# Minibinder replacements against a short-chain dehydrogenase

The target is a short-chain dehydrogenase from a Gammaproteobacteria bacterium.

Target sequence: MERILEVNLLAPFKVATSFRKQISMSDKKTLIMMSSDLGSVYQNTFGGLYSYRASKSGLNVVTKGMSNEWKDIIVVALAPGWCRTHLGGAEAEIDPVDSVEDQQKMFESLTASDSGKFLDRFGNDVPW

Starting minibinder: SDKLKEKIRKAFKQAKKDFDKFTKAHDKFEKVVEKNKDDPDSPEAKKEREKARKKAVKKMEKFVKSHDDYQKEQARYHQKNTDVFVIFAPN

Structure prediction before any mutation:
């Protein structure tokens, strides 16, 4: 557990804080923390993966905290998801580059009102 | 850019393979739950359910690892191709 928390939680937080000034000086002023659906407490029905789930849930806590303290920066936790189409269809045979392009479209749509949210690649709220 | 796209596709292929194995193990777990629904607290039902759960968790752990590799390639692509800051933690 300790190593996963260091790598998945503490290190990303330290990287984020070390880049805060650069982010605030950028055109978009936007920080995306790569989280996971598995970090959602509400959606956890199967269990298992205690260290991984804890690390991603903790990353969501840190992301929310940064959004509250860094009012000049849009800070969002992303659940990139697993190979679903935007039309709710089959996940098989999808080019995963399309998923990355969906994420980029969502990033471009973010505004200050989105800061502190946990979002999927389409900009929909994922429950904490 | 084409090189980064191919890294994403390669990592996705491995993650999909591991996901399919997890899905099969999870389906087996659900079948065991359904099979024992009328007497779920018997020692036999508890043992069978726990065995199937442990197998599904093992497959899920493998899928999470390969999915994290896939997310790492996604993050690298974003860092090169967007104006936002994207932070990913490797497992």
């Amino acid at each position: 557990m300790e190593r996963i928390l260091e790598v998945n939680l503490l290190a990303p937080f330290k990287v984020a804080t070390s880049f805060r000034k650069q982010i605030s000086m950028s055109d978009k002023k936007t920080l995306i923390m790569m989280s996971s659906d598995l970090g959602s407490v509400y959606q956890n029905t199967f269990g298992g993966l205690y260290s991984y789930r804890a690390s991603k849930s903790g990353l969501n806590v840190v992301t929310k905290g940064m959004s509250n303290e860094w009012k000049d920066i849009i800070v969002v936790a992303l659940a990139p998801g697993w190979c679903r189409t935007h039309l709710g269809g089959a996940e098989a045979e999808i080019d995963p580059v399309d998923s990355v392009e969906d994420q980029q479209k969502m990033f471009e749509s973010l505004t200050a009102s989105d800061s502190g949210k946990f979002l999927d690649r389409f900009g929909n709220d994922v429950p904490w | 850019s084409d090189k980064l796209k191919e890294k994403i596709r390669k990592a996705f292929k491995q993650a999909k393979k591991d996901f399919d194995k997890f899905t099969k193990a999870h389906d087996k777990f659900e079948k065991v739950v359904e099979k024992n629904k009328d007497d779920p607290d018997s020692p036999e039902a508890k043992k069978e359910r726990e065995k199937a759960r442990k197998k599904a968790v093992k497959k899920m752990e493998k899928f999470v690892k390969s999915h994290d590799d896939y997310q790492k390639e996604q993050a690298r692509y974003h860092q090169k191709n967007t104006d936002v800051f994207v932070i990913f933690a490797p497992n």

All structures and effects on binding described here are computed predictions, not measurements.

## Serine in place of Val84

Binder Val84, in a loop, rests against target Lys28, Thr30 and Phe107. Predicted binding goes down with serine. Only the Thr30 contact survives, suggesting that a small polar side chain cannot cover this partly nonpolar patch. The starting design remains the current lead.

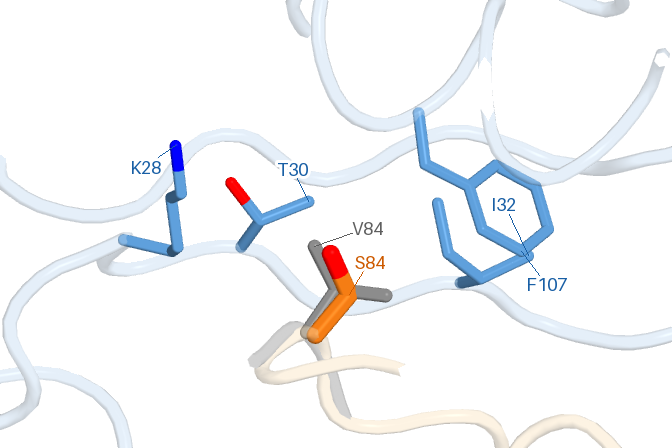
Serine in place of Val84 near target Lys28, Thr30, Ile32 and Phe107, with the old side chain gray, the new one orange and target residues blue. These views use one predicted model apiece and draw its polar contacts as dashes; a bond that most other predictions lack is treated as absent in the text.

## Glycine in place of Pro90

Pro90, near the binder's C-terminus, grazes target Val7 and Asn8. Against the current lead, the computed outcome is flat for binding. Glycine still brushes Val7, and the proline ring probably contributes little. The replacement is not retained.

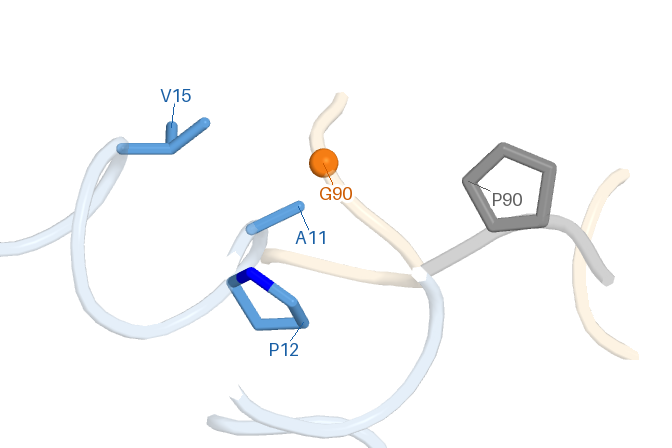
Glycine in place of Pro90 near target Ala11, Pro12 and Val15, with the old binder superimposed on the new pose.

## Histidine in place of Arg53

Arg53, in the binder's second helix, makes only glancing contact with target Phe46. The histidine candidate shows a predicted gain in affinity. Its ring lies against Phe46 and hydrogen-bonds to that residue's backbone, while binder Val57 reaches target Gly48. A compact polar ring seems to suit this target loop, and the candidate becomes the current lead.

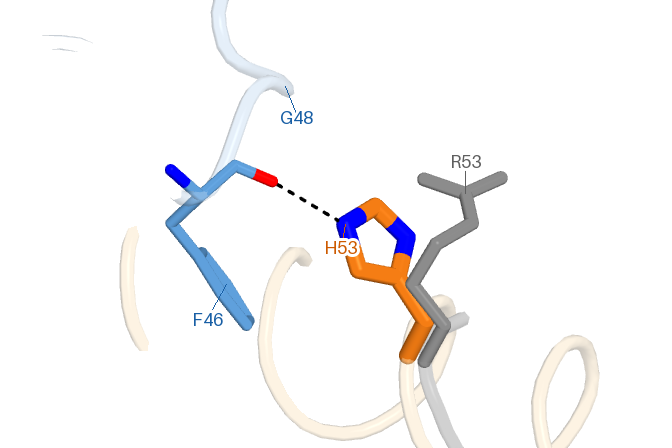
Histidine in place of Arg53, with target Phe46 and Gly48.

## Serine in place of Ala15

Ala15, in the binder's first helix, sits against target Trp82. The change is predicted to hurt binding badly. Serine still touches Trp82, but binder His67 loses its hydrogen bond to the backbone of target Gly81. A hydroxyl may be poorly accommodated against the indole ring, so alanine stays.

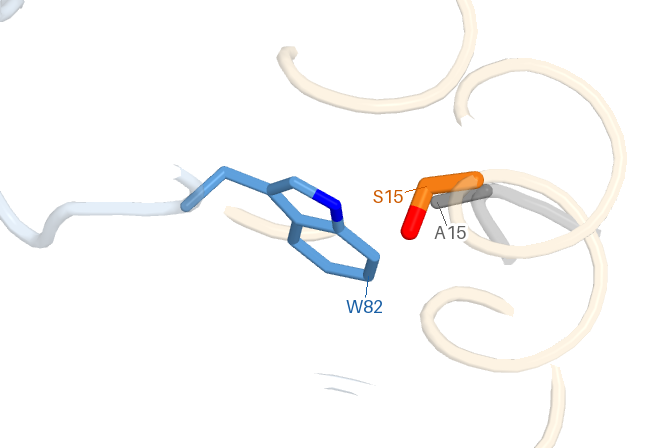
Serine in place of Ala15, with target Trp82.

## Valine in place of Ile87

Ile87 lies in the binder's strand, whose backbone pairs here with target Ile32 and Met34; its side chain meets target Pro12, Val15, Ala16, Leu31 and Met33. The modelled interaction keeps about the strength of the current lead. Valine gives up Ala16 but preserves the other contacts, so a smaller β-branched residue appears sufficient. The lead is unchanged.

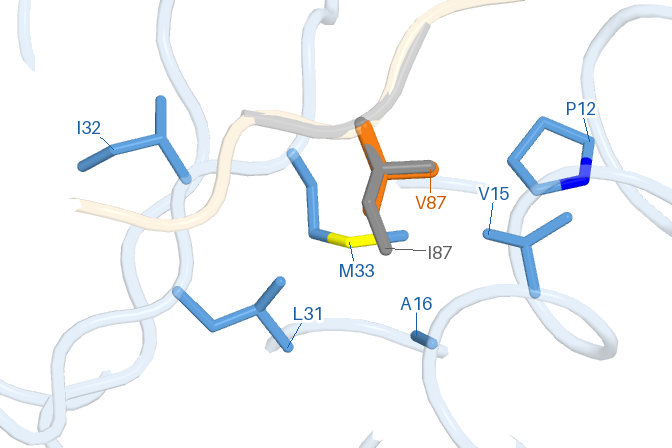
Valine in place of Ile87, with target Pro12, Val15, Ala16, Leu31 and Met33.

## Lysine in place of Phe12

Phe12, in the binder's first helix, nestles against target Trp82, Cys83 and Pro96. Predicted binding falls, and the candidate is set aside. Lysine still reaches Trp82 and Pro96, loses Cys83, and hydrogen-bonds to the backbone of target Ala92 and Ile94. These bonds apparently cannot make up for the missing aromatic ring.

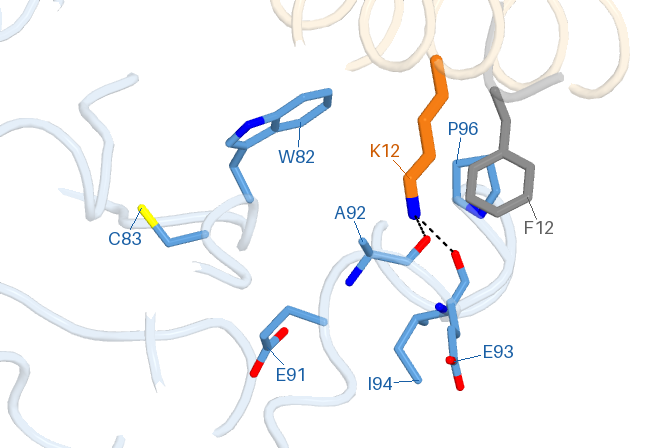
Lysine in place of Phe12, with target Trp82, Cys83, Ala92, Ile94 and Pro96.

## Arginine in place of Tyr77

Tyr77, late in the binder's second helix, contacts target Val100 and Gln104. The computed outcome is strongly negative for binding. Arginine keeps only Val100, and the distant binder residues Phe29 and His53 lose hold of target Phe46. The ring may help seat the whole helix, and tyrosine is kept.

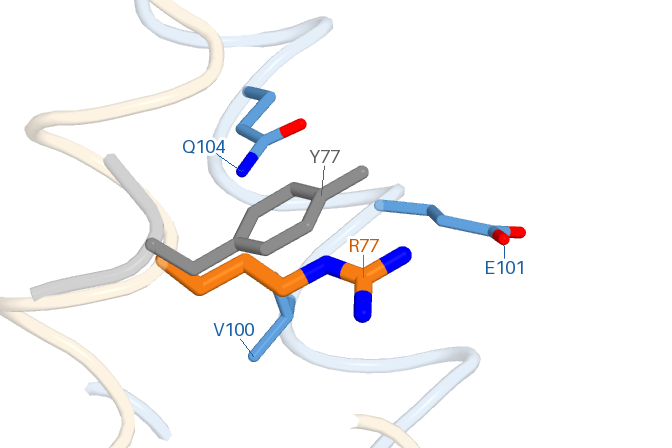
Arginine in place of Tyr77, with target Val100, Glu101 and Gln104.

## Methionine in place of His53

Binder His53 engages both the side chain and backbone of target Phe46. This candidate suffers a large predicted loss in affinity. Methionine finds no stable target contact, and binder Val57 parts from target Gly48. Like the original arginine, this flexible chain seems unable to reproduce the fit of histidine, which stays.

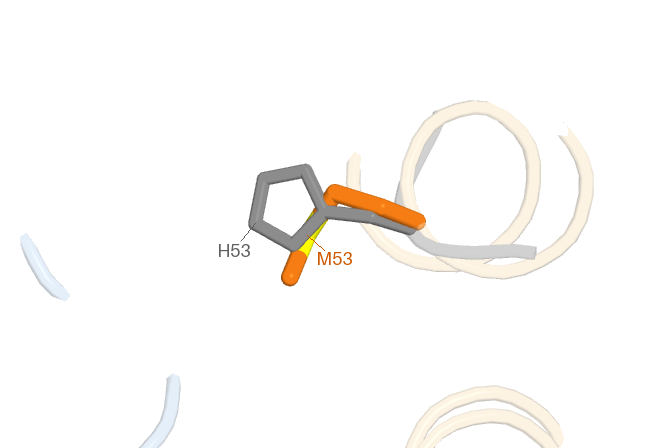
Methionine in place of His53, with the old binder superimposed on the new pose and no target residue near enough to draw.

## Glutamate in place of Asp68

Asp68, in the binder's second helix, touches and hydrogen-bonds to target Tyr52. The change is predicted to be neutral for binding. Glutamate preserves both interactions and adds a salt bridge to target Lys56, whose benefit may be offset by the longer chain's flexibility. Aspartate remains in the lead.

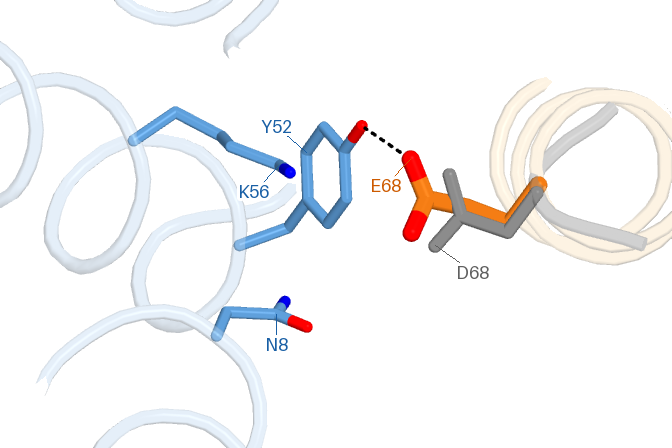
Glutamate in place of Asp68, with target Asn8, Tyr52 and Lys56.

## Histidine in place of Gln74

Gln74, further along the same binder helix, contacts target Val100 and hydrogen-bonds to target Gln103. The modelled interaction loses much strength against the current lead. Histidine keeps both partners and also reaches target Met34 and Pro80, but binder Lys16 leaves target Trp82 and binder Phe29 leaves target Phe46. The rigid ring may displace the helices, and the candidate is dropped.

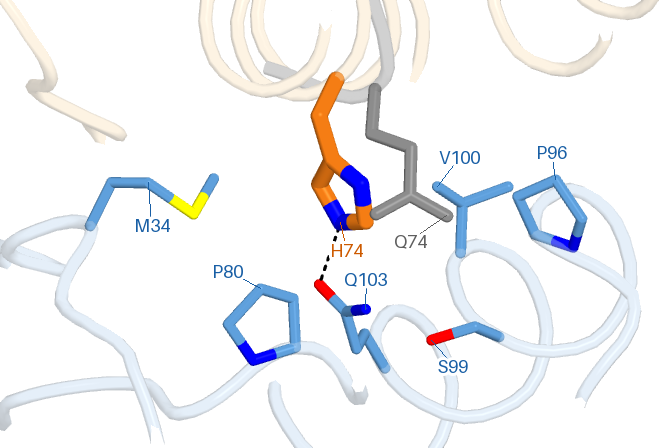
Histidine in place of Gln74, with target Met34, Pro80, Val100 and Gln103.

## Leucine in place of Asp68

The carboxylate of binder Asp68 hydrogen-bonds to target Tyr52. With leucine, predicted binding goes down sharply. Leucine touches Tyr52 but cannot form that bond. Since glutamate is tolerated, the site probably needs a hydrogen-bond acceptor or negative charge. The lead stands.

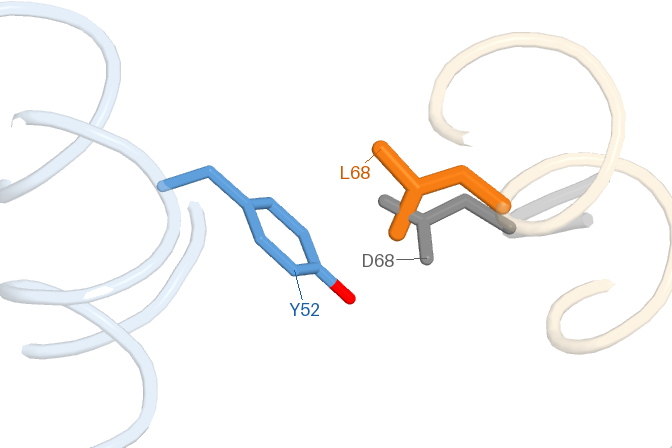
Leucine in place of Asp68, with target Tyr52.

## Tyrosine in place of Met60

Met60, in the binder's second helix, lies among target Leu38, Phe46 and Leu49. The computed effect on binding is flat. Tyrosine meets the same residues, suggesting that this hydrophobic patch accepts either bulky side chain. Methionine is carried forward.

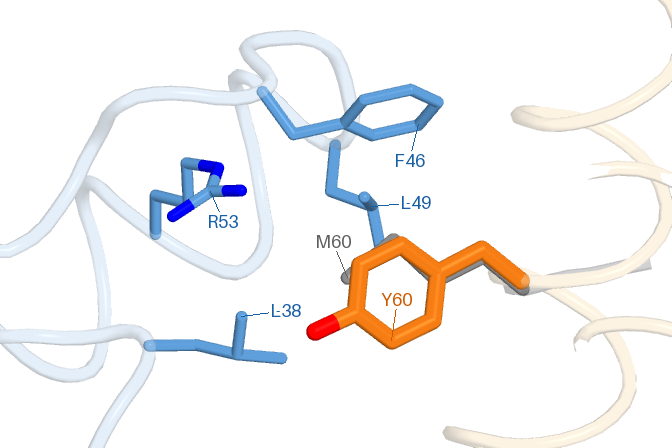
Tyrosine in place of Met60, with target Leu38, Phe46, Leu49 and Arg53.

## Arginine in place of Phe85

Phe85, in the binder's strand, contacts target Gln22, Ile23 and Leu31, and its backbone pairs with target Thr30 and Ile32. The candidate shows a predicted loss in affinity and is discarded. Arginine maintains the pairing and trades Gln22 for target Phe19, but its charge is probably a poor match for these largely nonpolar neighbors.

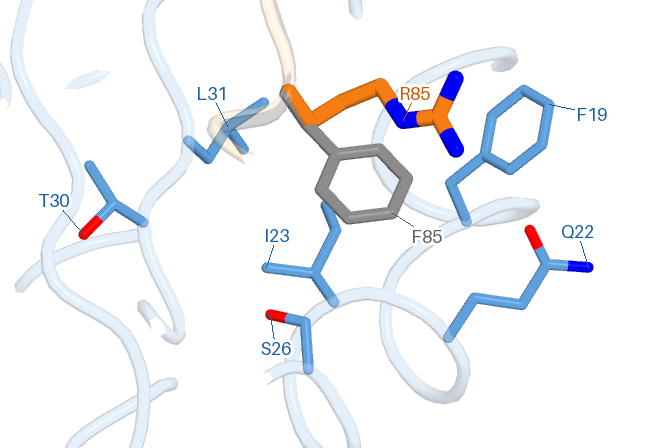
Arginine in place of Phe85, with target Phe19, Gln22, Ile23 and Leu31.

## Leucine in place of Ile87

Binder Ile87 fills the space among target Pro12, Val15, Ala16, Leu31 and Met33. The change is predicted to hurt binding. Leucine preserves the strand pairing but loses Pro12, which both isoleucine and valine reach. Branching at the β-carbon, which also favors strands, may matter more here than size. Isoleucine stays.

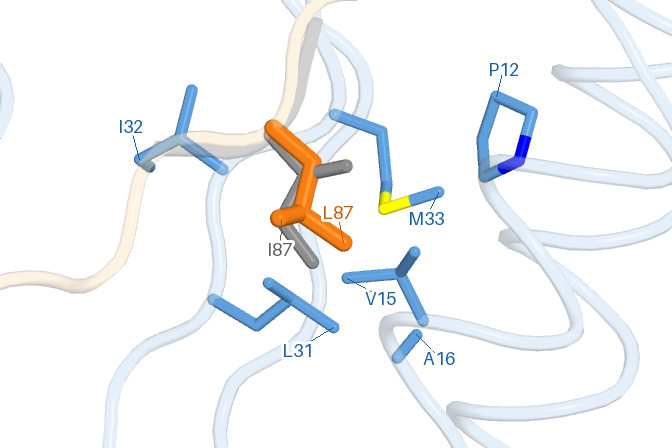
Leucine in place of Ile87, with target Pro12, Val15, Ala16, Leu31 and Met33.

## Arginine in place of His67

His67, in the binder's second helix, leans on target Trp82 and hydrogen-bonds to the backbone of target Gly81. The modelled interaction gains strength over the current lead. Arginine keeps Trp82 and exchanges the Gly81 bond for a hydrogen bond to target Ser36 and a salt bridge to target Asp37. Its reach and positive charge likely explain the gain. This candidate, which also carries His53, becomes the current lead.

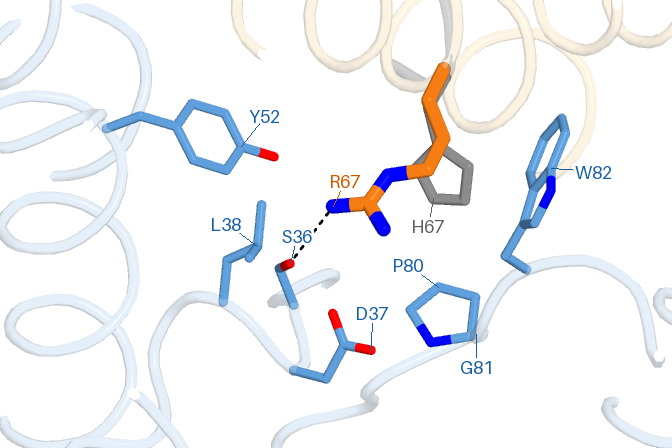
Arginine in place of His67, with target Ser36, Asp37, Gly81 and Trp82.

## Isoleucine in place of Arg67

Binder Arg67 links target Ser36, Asp37 and Trp82. Predicted binding drops steeply with isoleucine. Only the Trp82 contact remains, and binder Val57 loses target Phe46 and Gly48. Both histidine and arginine make polar bonds here, so nonpolar contact alone appears insufficient. Arginine is retained.

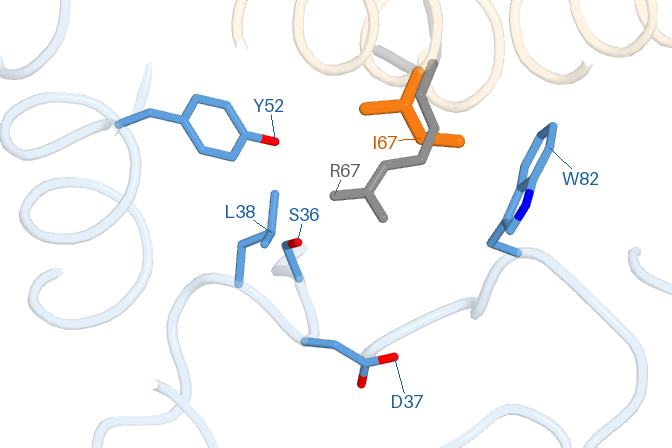
Isoleucine in place of Arg67, with target Ser36, Asp37 and Trp82.

## Tyrosine in place of Phe12

The ring of binder Phe12 touches target Trp82, Cys83 and Pro96. The computed outcome is essentially flat for binding. Tyrosine holds Trp82 and Pro96 but, like lysine, loses Cys83, which suggests that the aromatic ring matters more than that contact. Phenylalanine stays.

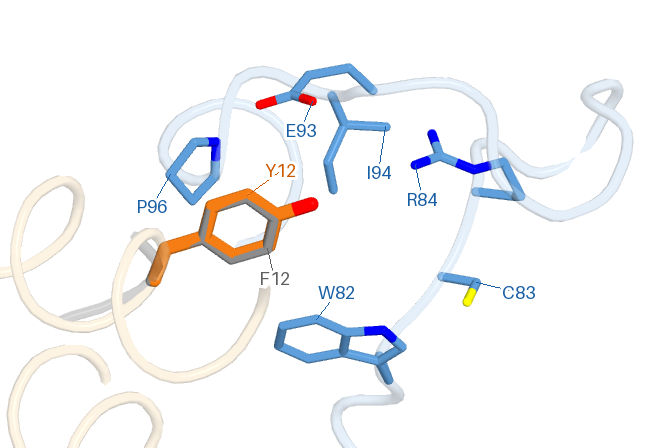
Tyrosine in place of Phe12, with target Trp82, Cys83 and Pro96.

## The final design and the target's preferences

The best design carries histidine in place of Arg53 and arginine in place of His67. Its interface is confidently modelled, and its predicted binding is far better than that of the starting design.

Final sequence: SDKLKEKIRKAFKQAKKDFDKFTKAHDKFEKVVEKNKDDPDSPEAKKEREKAHKKAVKKMEKFVKSRDDYQKEQARYHQKNTDVFVIFAPN

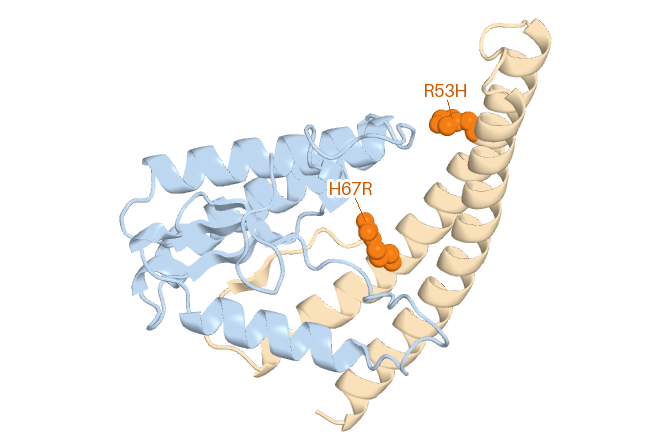
The final complex, with the target pale blue, the binder pale orange and the side chains that differ from the start as orange spheres.

Along the binder's helices, the predictions favor nonpolar cover for target Trp82, with an aromatic ring at binder position 12 and alanine at 15. Around target Phe46 they favor histidine at 53 and methionine or tyrosine at 60. The preferred polar anchors are arginine at 67 for target Ser36 and Asp37, and an acidic residue at 68 for target Tyr52. Binder Gln74 and Tyr77 are best kept against target Val100.

In and beside the binder's strand, which pairs with target residues 30 to 34, the predictions favor valine at 84, phenylalanine at 85 and a β-branched hydrophobic residue at 87. They disfavor serine at 15 or 84, positive charge at 12, 77 or 85, purely nonpolar side chains at 53, 67 or 68, histidine at 74 and leucine at 87.